The target was an ArsC family transcriptional regulator from Eubacteriales.

Target sequence: MNIMIYQYKKNFEVQKAQRFLKERRIAFQVVDMKKHQLGMKELELFAYKGGIKSLIDSSNPKVKEHPISYTSDGDRILSYLSENPEFLKTPIIRMGRRIIIGFDEETLTEWISKKEESK

Starting nanobody (VHH), numbered sequentially along the chain: QVQLQESGGGLVQAGGSLRLSCAASGSTIIPFRTGWYRQAPGKQRELLASIFFLGRKEYADSVKDRFTISRDNAKNTVYLQINSLKPEDTAVYYCNSEFDDDDDTAVDYWGQGTQVTVSS

A model of the two together, with the target as the first chain:
């Protein structure tokens, strides 16, 4: 099982996701988006699986002042997110092509349960 | 099950143009990516162009000045306009559509191909 948690800064939801996996002894990797710029293919997968509007942290004051807040073109939105990773909702939890935007305990529990059944 | 059917190939003189079509049936969902490839006898299959579900396009350097990919969602069809054709463009042209499913795998579909033959 290869789970990745994408984060920009530590926040309550990121900490909840990491704690949930640690308590269950599930290995995961942290992708620090301050150090690793997301590419367009990666962001396109996130948008395809989770919806493009769901990727944007509209509570962030910088988002409200940025052209992203009044842009409807999907490609431009993803370019803005690539350039401004602090605009993304976090955590983004990935296992291969499976994506959770934010912390979703029920879905993550389902991923863990499916892995155990296939063993 | 998704089926892809290429059309629009044929015999054309050097300098000419063709518009290839890749029509999808069996699904109304926009694929994550659709790509056009070609394969000449004795050569490896070559990626020429891709269009992603939001409309972003990518091209191989070898064709970016002559080929254009586009999509008509109402017709469930992806096009490849191929201009200024050279004998070296002679190949079977294939489309490929990539979908994602919930089982952590991409699901790929290929067409059977359409022949393009460029005479000098």
């Amino acid at each position: 099982m290869n789970i990745m948690i994408y984060q920009y800064k530590k926040n309550f939801e990121v900490q909840k996701a990491q704690r949930f996996l640690k308590e269950r002894r599930i290995a995961f990797q942290v992708v620090d988006m301050k150090k690793h710029q997301l590419g367009m293919k990666e962001l396109e997968l996130f948008a395809y699986k989770g919806g493009i509007k769901s990727l944007i942290d509209s509570s962030n004051p910088k988002v409200k002042e940025h052209p992203i807040s009044y842009t409807s073109d999907g490609d431009r939105i993803l370019s803005y997110l690539s350039e401004n990773p602090e605009f993304l909702k976090t955590p983004i939890i990935r296992m291969g092509r499976r994506i959770i935007i934010g912390f979703d305990e029920e879905t993550l529990t389902e991923w863990i349960s499916k892995k155990e059944e296939s063993k | 099950q998704v089926q892809l059917q290429e059309s629009g190939g044929g015999l054309v003189q050097a300098g000419g143009s063709l518009r290839l079509s890749c029509a999808a049936s069996g699904s109304t969902i926009i694929p994550f990516r659709t790509g056009w490839y070609r394969q000449a006898p004795g050569k490896q299959r070559e990626l020429l162009a891709s269009i992603f579900f939001l409309g972003r396009k990518e091209y191989a350097d070898s064709v970016k000045d002559r080929f254009t990919i586009s999509r008509d969602n109402a017709k469930n069809t992806v096009y490849l306009q191929i201009n200024s054709l050279k004998p070296e463009d002679t190949a079977v042209y294939y489309c490929n559509s990539e979908f994602d499913d919930d089982d952590d795998t991409a699901v790929d579909y290929w067409g059977q191909g359409t022949q393009v033959t460029v005479s000098s």

All structures and changes in binding described here were predicted by a computational model, and none was measured.

The first candidate carried F32Y, F52L and D102N. In the starting binder, F32 of CDR1 lay against the target's helical residues E44, L45 and Y48, F52 of CDR2 against K41 and E44, and D102 of CDR3 grazed R98. Predicted binding was greatly reduced. Y32 kept the same partners, but L52 no longer reached K41, and the binder's R56 left target M40. A smaller side chain at 52 may have loosened the fit along the helix.

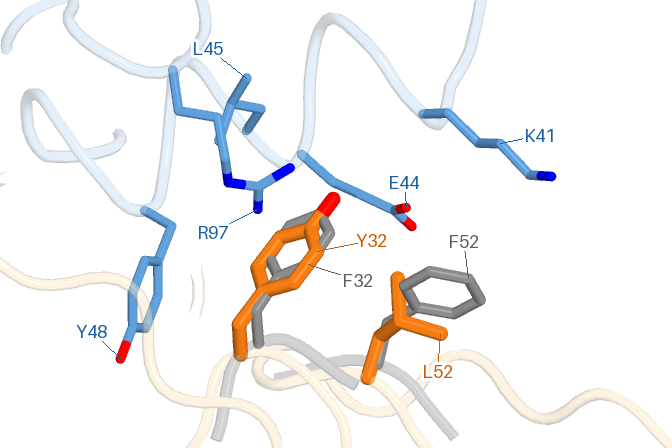
F32Y and F52L near target K41, E44, L45 and Y48, with old side chains in gray, new ones in orange and target residues in blue. Only one of the repeated predictions is pictured each time, with dashes for its possible hydrogen bonds; the description keeps to bonds found in a majority of the models.

F53L, G55A and E58D all altered CDR2, where F53 rested on target E44, A47 and Y48, G55 brushed D75 and E58 brushed K41. Predicted binding was much weaker. The complex could not be modelled reliably, so the cause was unclear, although replacing a glycine can restrict the shape of a loop.

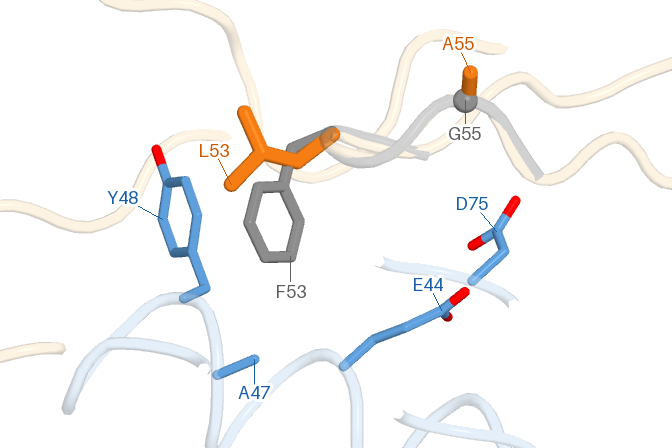
F53L and G55A, overlaid on the baseline pose, with target E44, A47, Y48 and D75.

The next candidate combined F52I, at the ring touching target K41 and E44, with D101E and A106L in CDR3. D101 had been marginally in contact with target K49, and A106 sat against the loop residue R97. The set was predicted to be deleterious. E101 made a backbone hydrogen bond with K49, but I52 lost K41 and L106 found no stable partner. The binder also lost its F32 contact with L45, its R56 contact with M40 and its E98 salt bridge to R97, suggesting a general loosening.

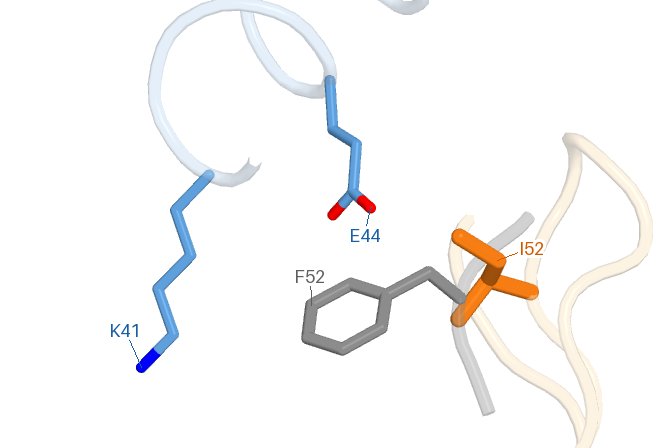
F52I beside target K41 and E44.

F52Y and F53I changed the adjacent CDR2 rings that together covered target K41, E44, A47 and Y48. They were predicted to diminish binding sharply, and no dependable pose emerged. Either the added hydroxyl at 52 or the β-branched side chain at 53 might have fitted poorly against the helix.

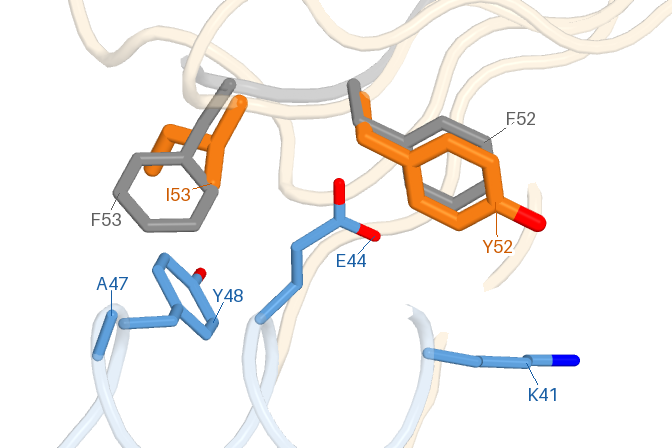
F52Y and F53I with target K41, E44, A47 and Y48.

D100I and D104F replaced two CDR3 aspartates. D100 had formed a salt bridge with target R97, while D104 lay against G96 and R98 and hydrogen-bonded to the R97 backbone. Predicted binding was reduced. I100 settled against Y48, K49 and R97 and made a backbone hydrogen bond with K49, whereas F104 only skimmed R97. The new packing apparently did not make up for the polar interactions given up.

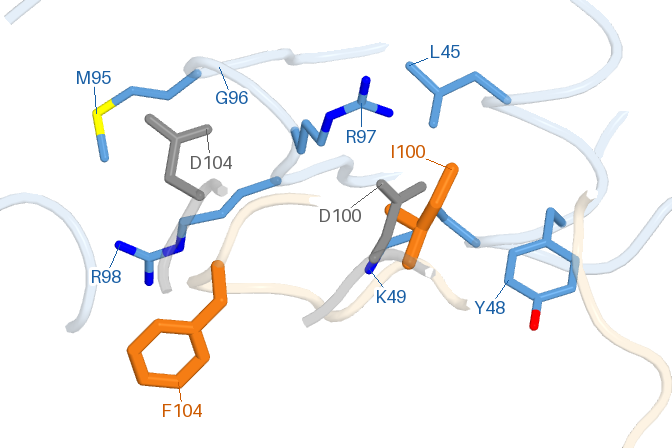
D100I and D104F with target Y48, K49, G96, R97 and R98.

Another CDR3 candidate paired D101N, at the fringe of target K49, with A106S, whose original methyl group touched R97. Predicted binding was weaker. N101 gained a backbone hydrogen bond with K49, but S106 had no lasting contact. As with leucine earlier, replacing A106 coincided with losing its contact with R97, so a small nonpolar residue may have suited this spot.

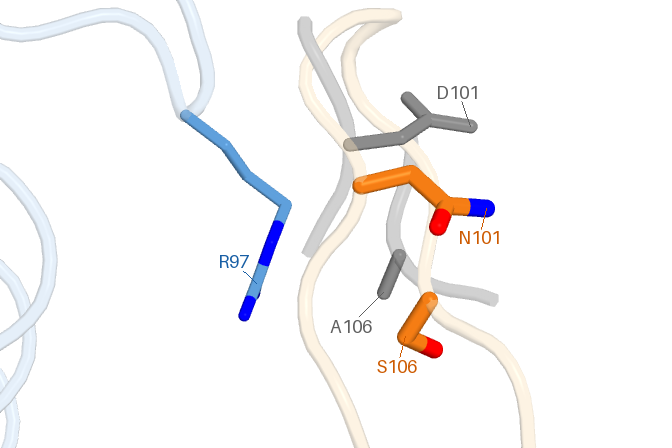
D101N and A106S near target R97.

F53N was then combined with D100I, removing the ring on target E44, A47 and Y48 and the salt bridge to R97. Predicted binding was improved, and this candidate became the baseline. N53 hydrogen-bonded to the E44 backbone, while I100 packed against Y48 and R97 and made a backbone hydrogen bond with Y48. The binder's I30 lost its own hydrogen bond to Y48, and R56 its packing on D75. Binder L54 left G74 and gained target E44, A47 and I52. The smaller residue at 53 may have let that leucine sit closer to the helix. Because D100I had also appeared in a deleterious pair, its value seemed to depend on the accompanying mutation.

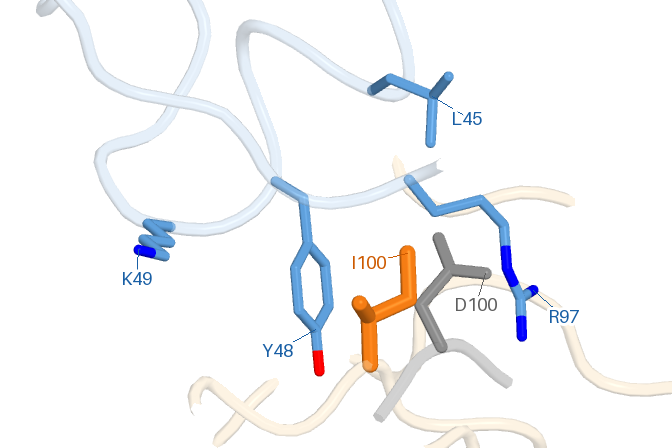
D100I with target L45, Y48, K49 and R97.

I29Y, D102Y and D104G were made on this new baseline, in which I29 of CDR1 grazed target Y48, D102 formed a salt bridge with K49, and D104 lay against the strand residue R98. The combination was predicted to boost binding and was carried forward. All three new residues touched the target only lightly, but the binder's D103 gained a backbone hydrogen bond with R98. Glycine at 104 may have allowed CDR3 to adopt this arrangement, although no mutation was tested alone.

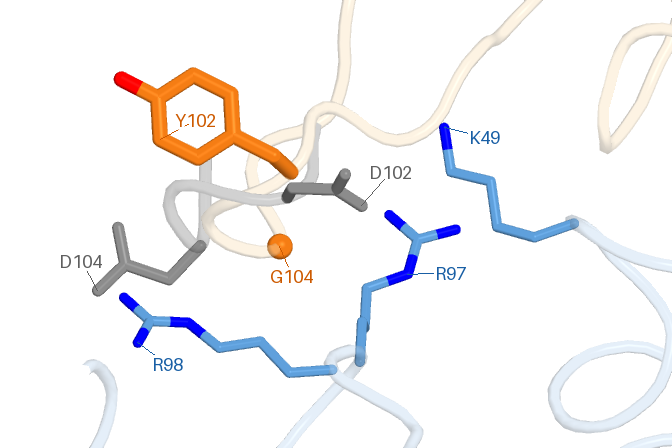
D102Y and D104G with target K49, R97 and R98.

The following candidate carried P31R, F32I and F52M. P31 was at the edge of target Y48, F32 spanned E44, L45 and Y48, and F52 now touched only E44. Predicted binding was far weaker, with no trustworthy placement of the binder. Losing both rings, along with a proline that may have shaped CDR1, plausibly undermined the fit to the helix.

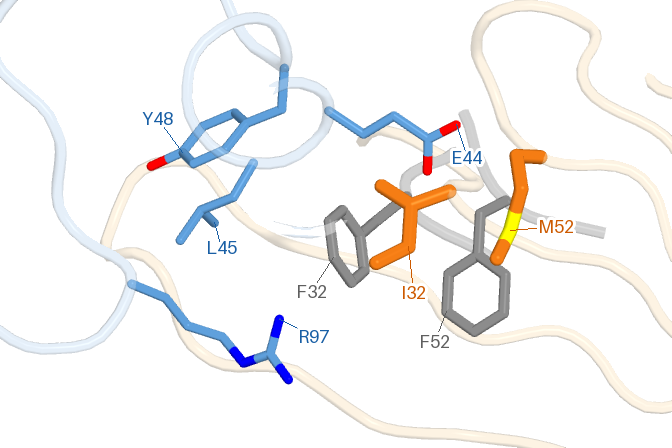
F32I and F52M with target E44, L45, Y48 and R97.

F32H and F52L altered the same two rings on the target's E44–Y48 stretch, together with I100V at the CDR3 residue contacting Y48 and R97. These mutations were predicted to be strongly deleterious, and the pose was uncertain. Each made a side chain smaller or more polar, which could have eroded the hydrophobic packing.

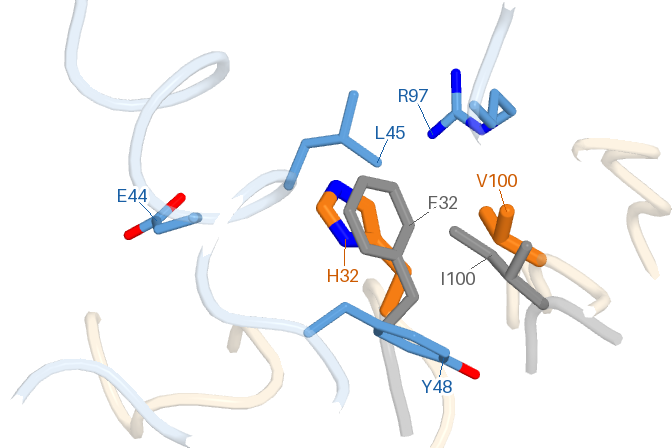
F32H and I100V with target E44, L45, Y48 and R97.

F52I, L54Y and G104M came next. In the baseline, F52 touched target E44, L54 nestled among L43, E44, A47 and I52, and G104 lightly met R97 and R98. Predicted binding was heavily reduced. No reliable structure was available to explain this, but tyrosine may have been too large for the space that held L54.

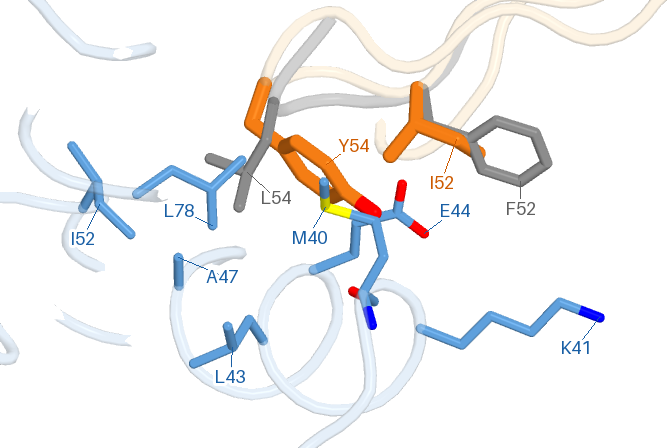
F52I and L54Y, overlaid on the baseline pose, with target L43, E44, A47, I52 and L78.

F99L and V107I were hydrophobic exchanges in CDR3, where F99 just reached target Y48 and V107 had no persistent contact. Predicted binding was essentially unchanged, and the baseline was kept. L99 and I107 behaved like the residues they replaced, consistent with both lying outside the core of the interface.

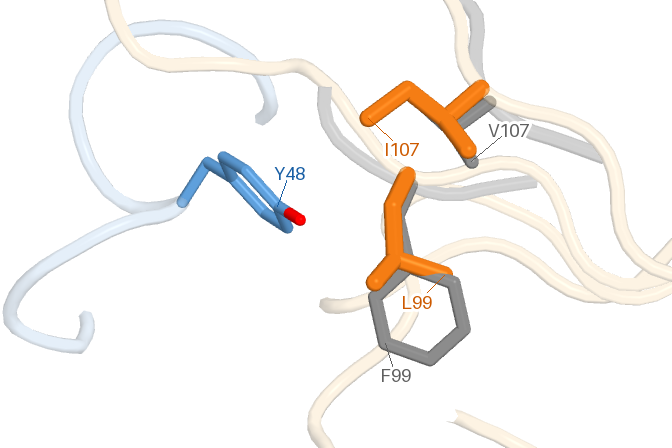
F99L and V107I with target Y48.

F52L was then paired with F99D, changing the ring on target E44 and the ring bordering Y48. The pair was predicted to diminish binding greatly and gave no credible pose. Leucine had been tolerated at 99, but a charge there might not have been. F52L had also been present in earlier deleterious candidates, so either mutation could have been responsible.

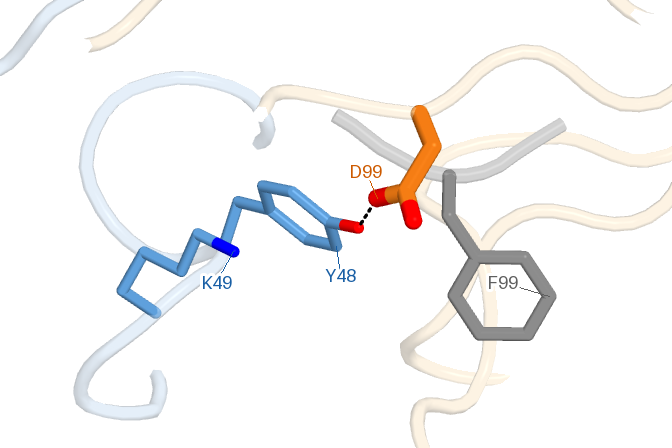
F99D near target Y48 and K49.

V107I and D108Y lay at the end of CDR3, where neither original residue contacted the target consistently. Predicted binding was stronger, and both mutations entered the baseline. The new residues also stayed clear of the target, so contacts did not explain the gain. Since V107I had been part of a neutral pair, D108Y was the likelier contributor, perhaps through an effect on loop conformation.

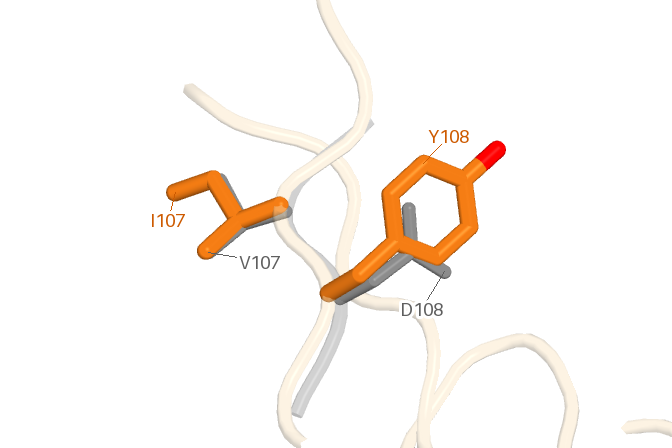
V107I and D108Y, with no target residue close enough to be shown.

N53E and G104R introduced charges at the binder's hydrogen-bond donor to the target E44 backbone and at the glycine beside R97 and R98. Predicted binding was much reduced, and the binder could not be placed with confidence. Repulsion was a plausible cause at both sites, with glutamate next to E44 and arginine next to the target's arginines. Glutamate also could not donate the side-chain hydrogen bond that asparagine could.

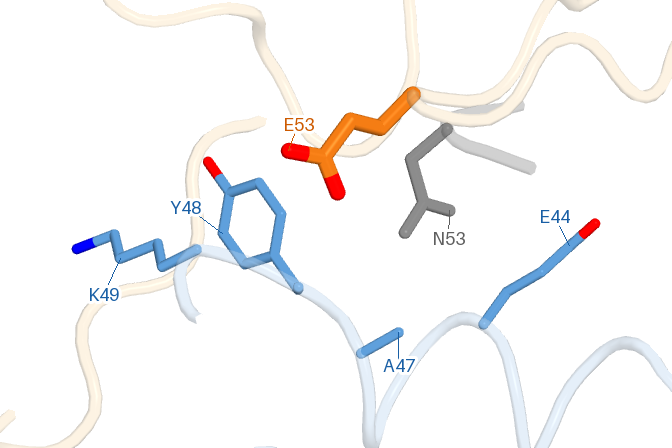
N53E with target E44, A47, Y48 and K49.

A further candidate combined I30V, L54S and E98D. I30 skimmed target Y48, L54 filled the space among L43, E44, A47, I52 and L78, and E98 formed a salt bridge with R97. Together the mutations were predicted to be highly deleterious. V30 remained peripheral. S54 hydrogen-bonded to E44 but lost L43 and A47, and neighboring N53 no longer packed against E44. D98 lost the salt bridge, probably because it was too short. The new hydrogen bond apparently could not offset these losses.

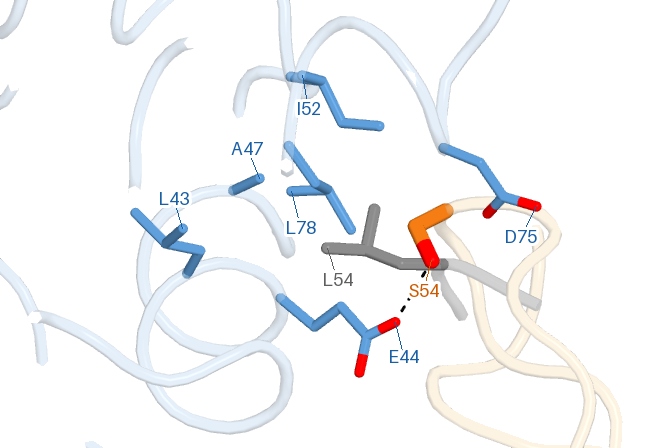
L54S with target L43, E44, A47, I52 and L78.

E98F and G104N changed the binder's salt-bridge partner for target R97 and the glycine near R97 and R98. Predicted binding was considerably weaker, with no well-defined pose. Phenylalanine could not supply the negative charge, and asparagine may have restricted the CDR3 backbone.

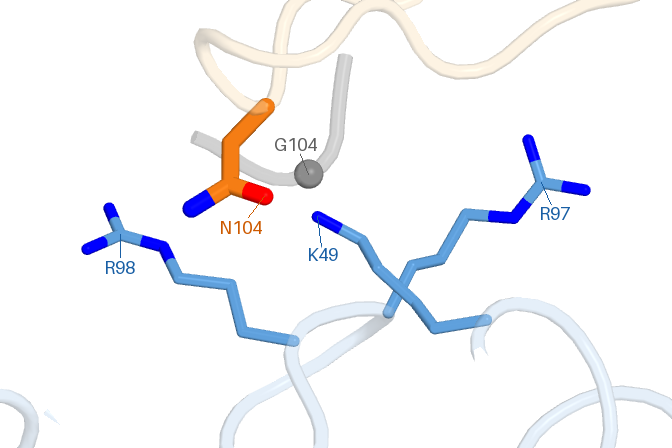
G104N, overlaid on the baseline pose, with target K49, R97 and R98.

F32Y, R56I and I100Q involved all three CDRs. F32 rested on target E44, L45 and Y48, R56 lay along M40 and K41 while forming a salt bridge with E44, and I100 contacted Y48 and R97. The set was predicted to diminish binding severely, and the modelled complex was unreliable. It removed the charge paired with E44 and added polarity around Y48, either of which could have been costly.

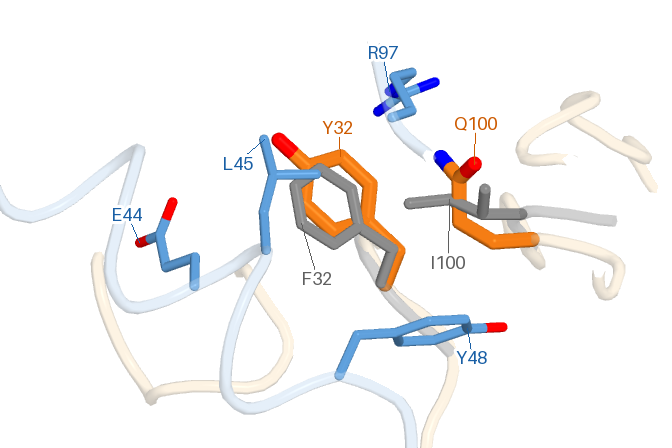
F32Y and I100Q, overlaid on the baseline pose, with target E44, L45, Y48 and R97.

F32M and F52K put flexible chains in place of the ring on target E44, L45 and Y48 and the ring on E44. Predicted binding was reduced. M32 and K52 retained those partners and the binder's Y29 moved against Y48, but the lysine formed no salt bridge with E44. The contacts did not account for the decline, although rigid rings may pack more efficiently here.

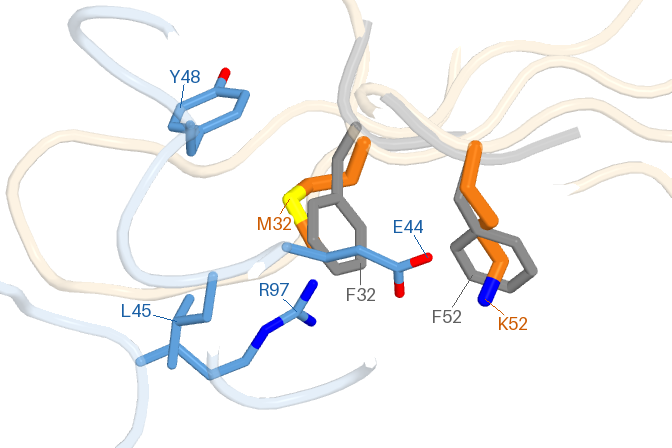
F32M and F52K with target E44, L45, Y48 and R97.

The best design overall carried I29Y, F53N, D100I, D102Y, D104G, V107I and D108Y. Its predicted binding was much stronger than that of the starting nanobody, and its interface was modelled with confidence.

Final sequence: QVQLQESGGGLVQAGGSLRLSCAASGSTYIPFRTGWYRQAPGKQRELLASIFNLGRKEYADSVKDRFTISRDNAKNTVYLQINSLKPEDTAVYYCNSEFIDYDGTAIYYWGQGTQVTVSS

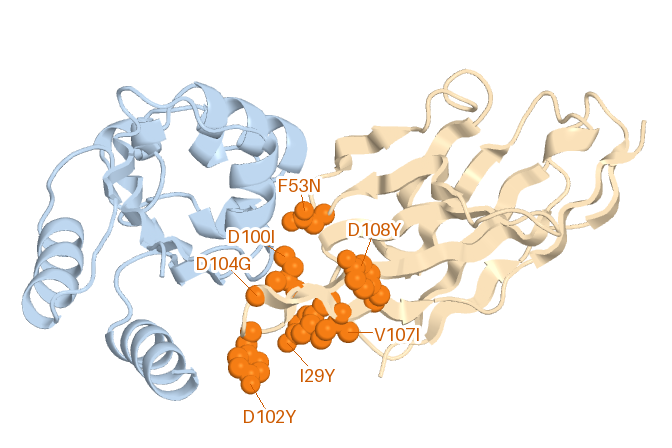
The final complex, with the target in pale blue, the binder in pale orange and the mutated side chains as orange spheres.

The predictions favored a binder that covered the target's M40–Y48 helical surface and reached across to R97 and R98. On the helix, they favored phenylalanine at binder positions 32 and 52, a small hydrogen-bond donor (asparagine) at 53 for the E44 backbone, leucine at 54 among target L43, A47, I52 and L78, and arginine at 56 to pair with E44. In CDR3, they favored glutamate at 98 to reach R97, isoleucine at 100 against Y48 and R97, and glycine at 104 beside the backbone hydrogen bond between D103 and target R98. Tyrosines at 29, 102 and 108 accompanied predicted gains despite little or no direct contact.

The predictions disfavored candidates that replaced F32 or F52, made residue 54 bulkier or small and polar, shortened or neutralized E98, removed R56, added a side chain back at 104, or placed like charges beside target E44 and R97. Because every candidate carried several mutations, these preferences were inferred from combinations and were not established for single positions.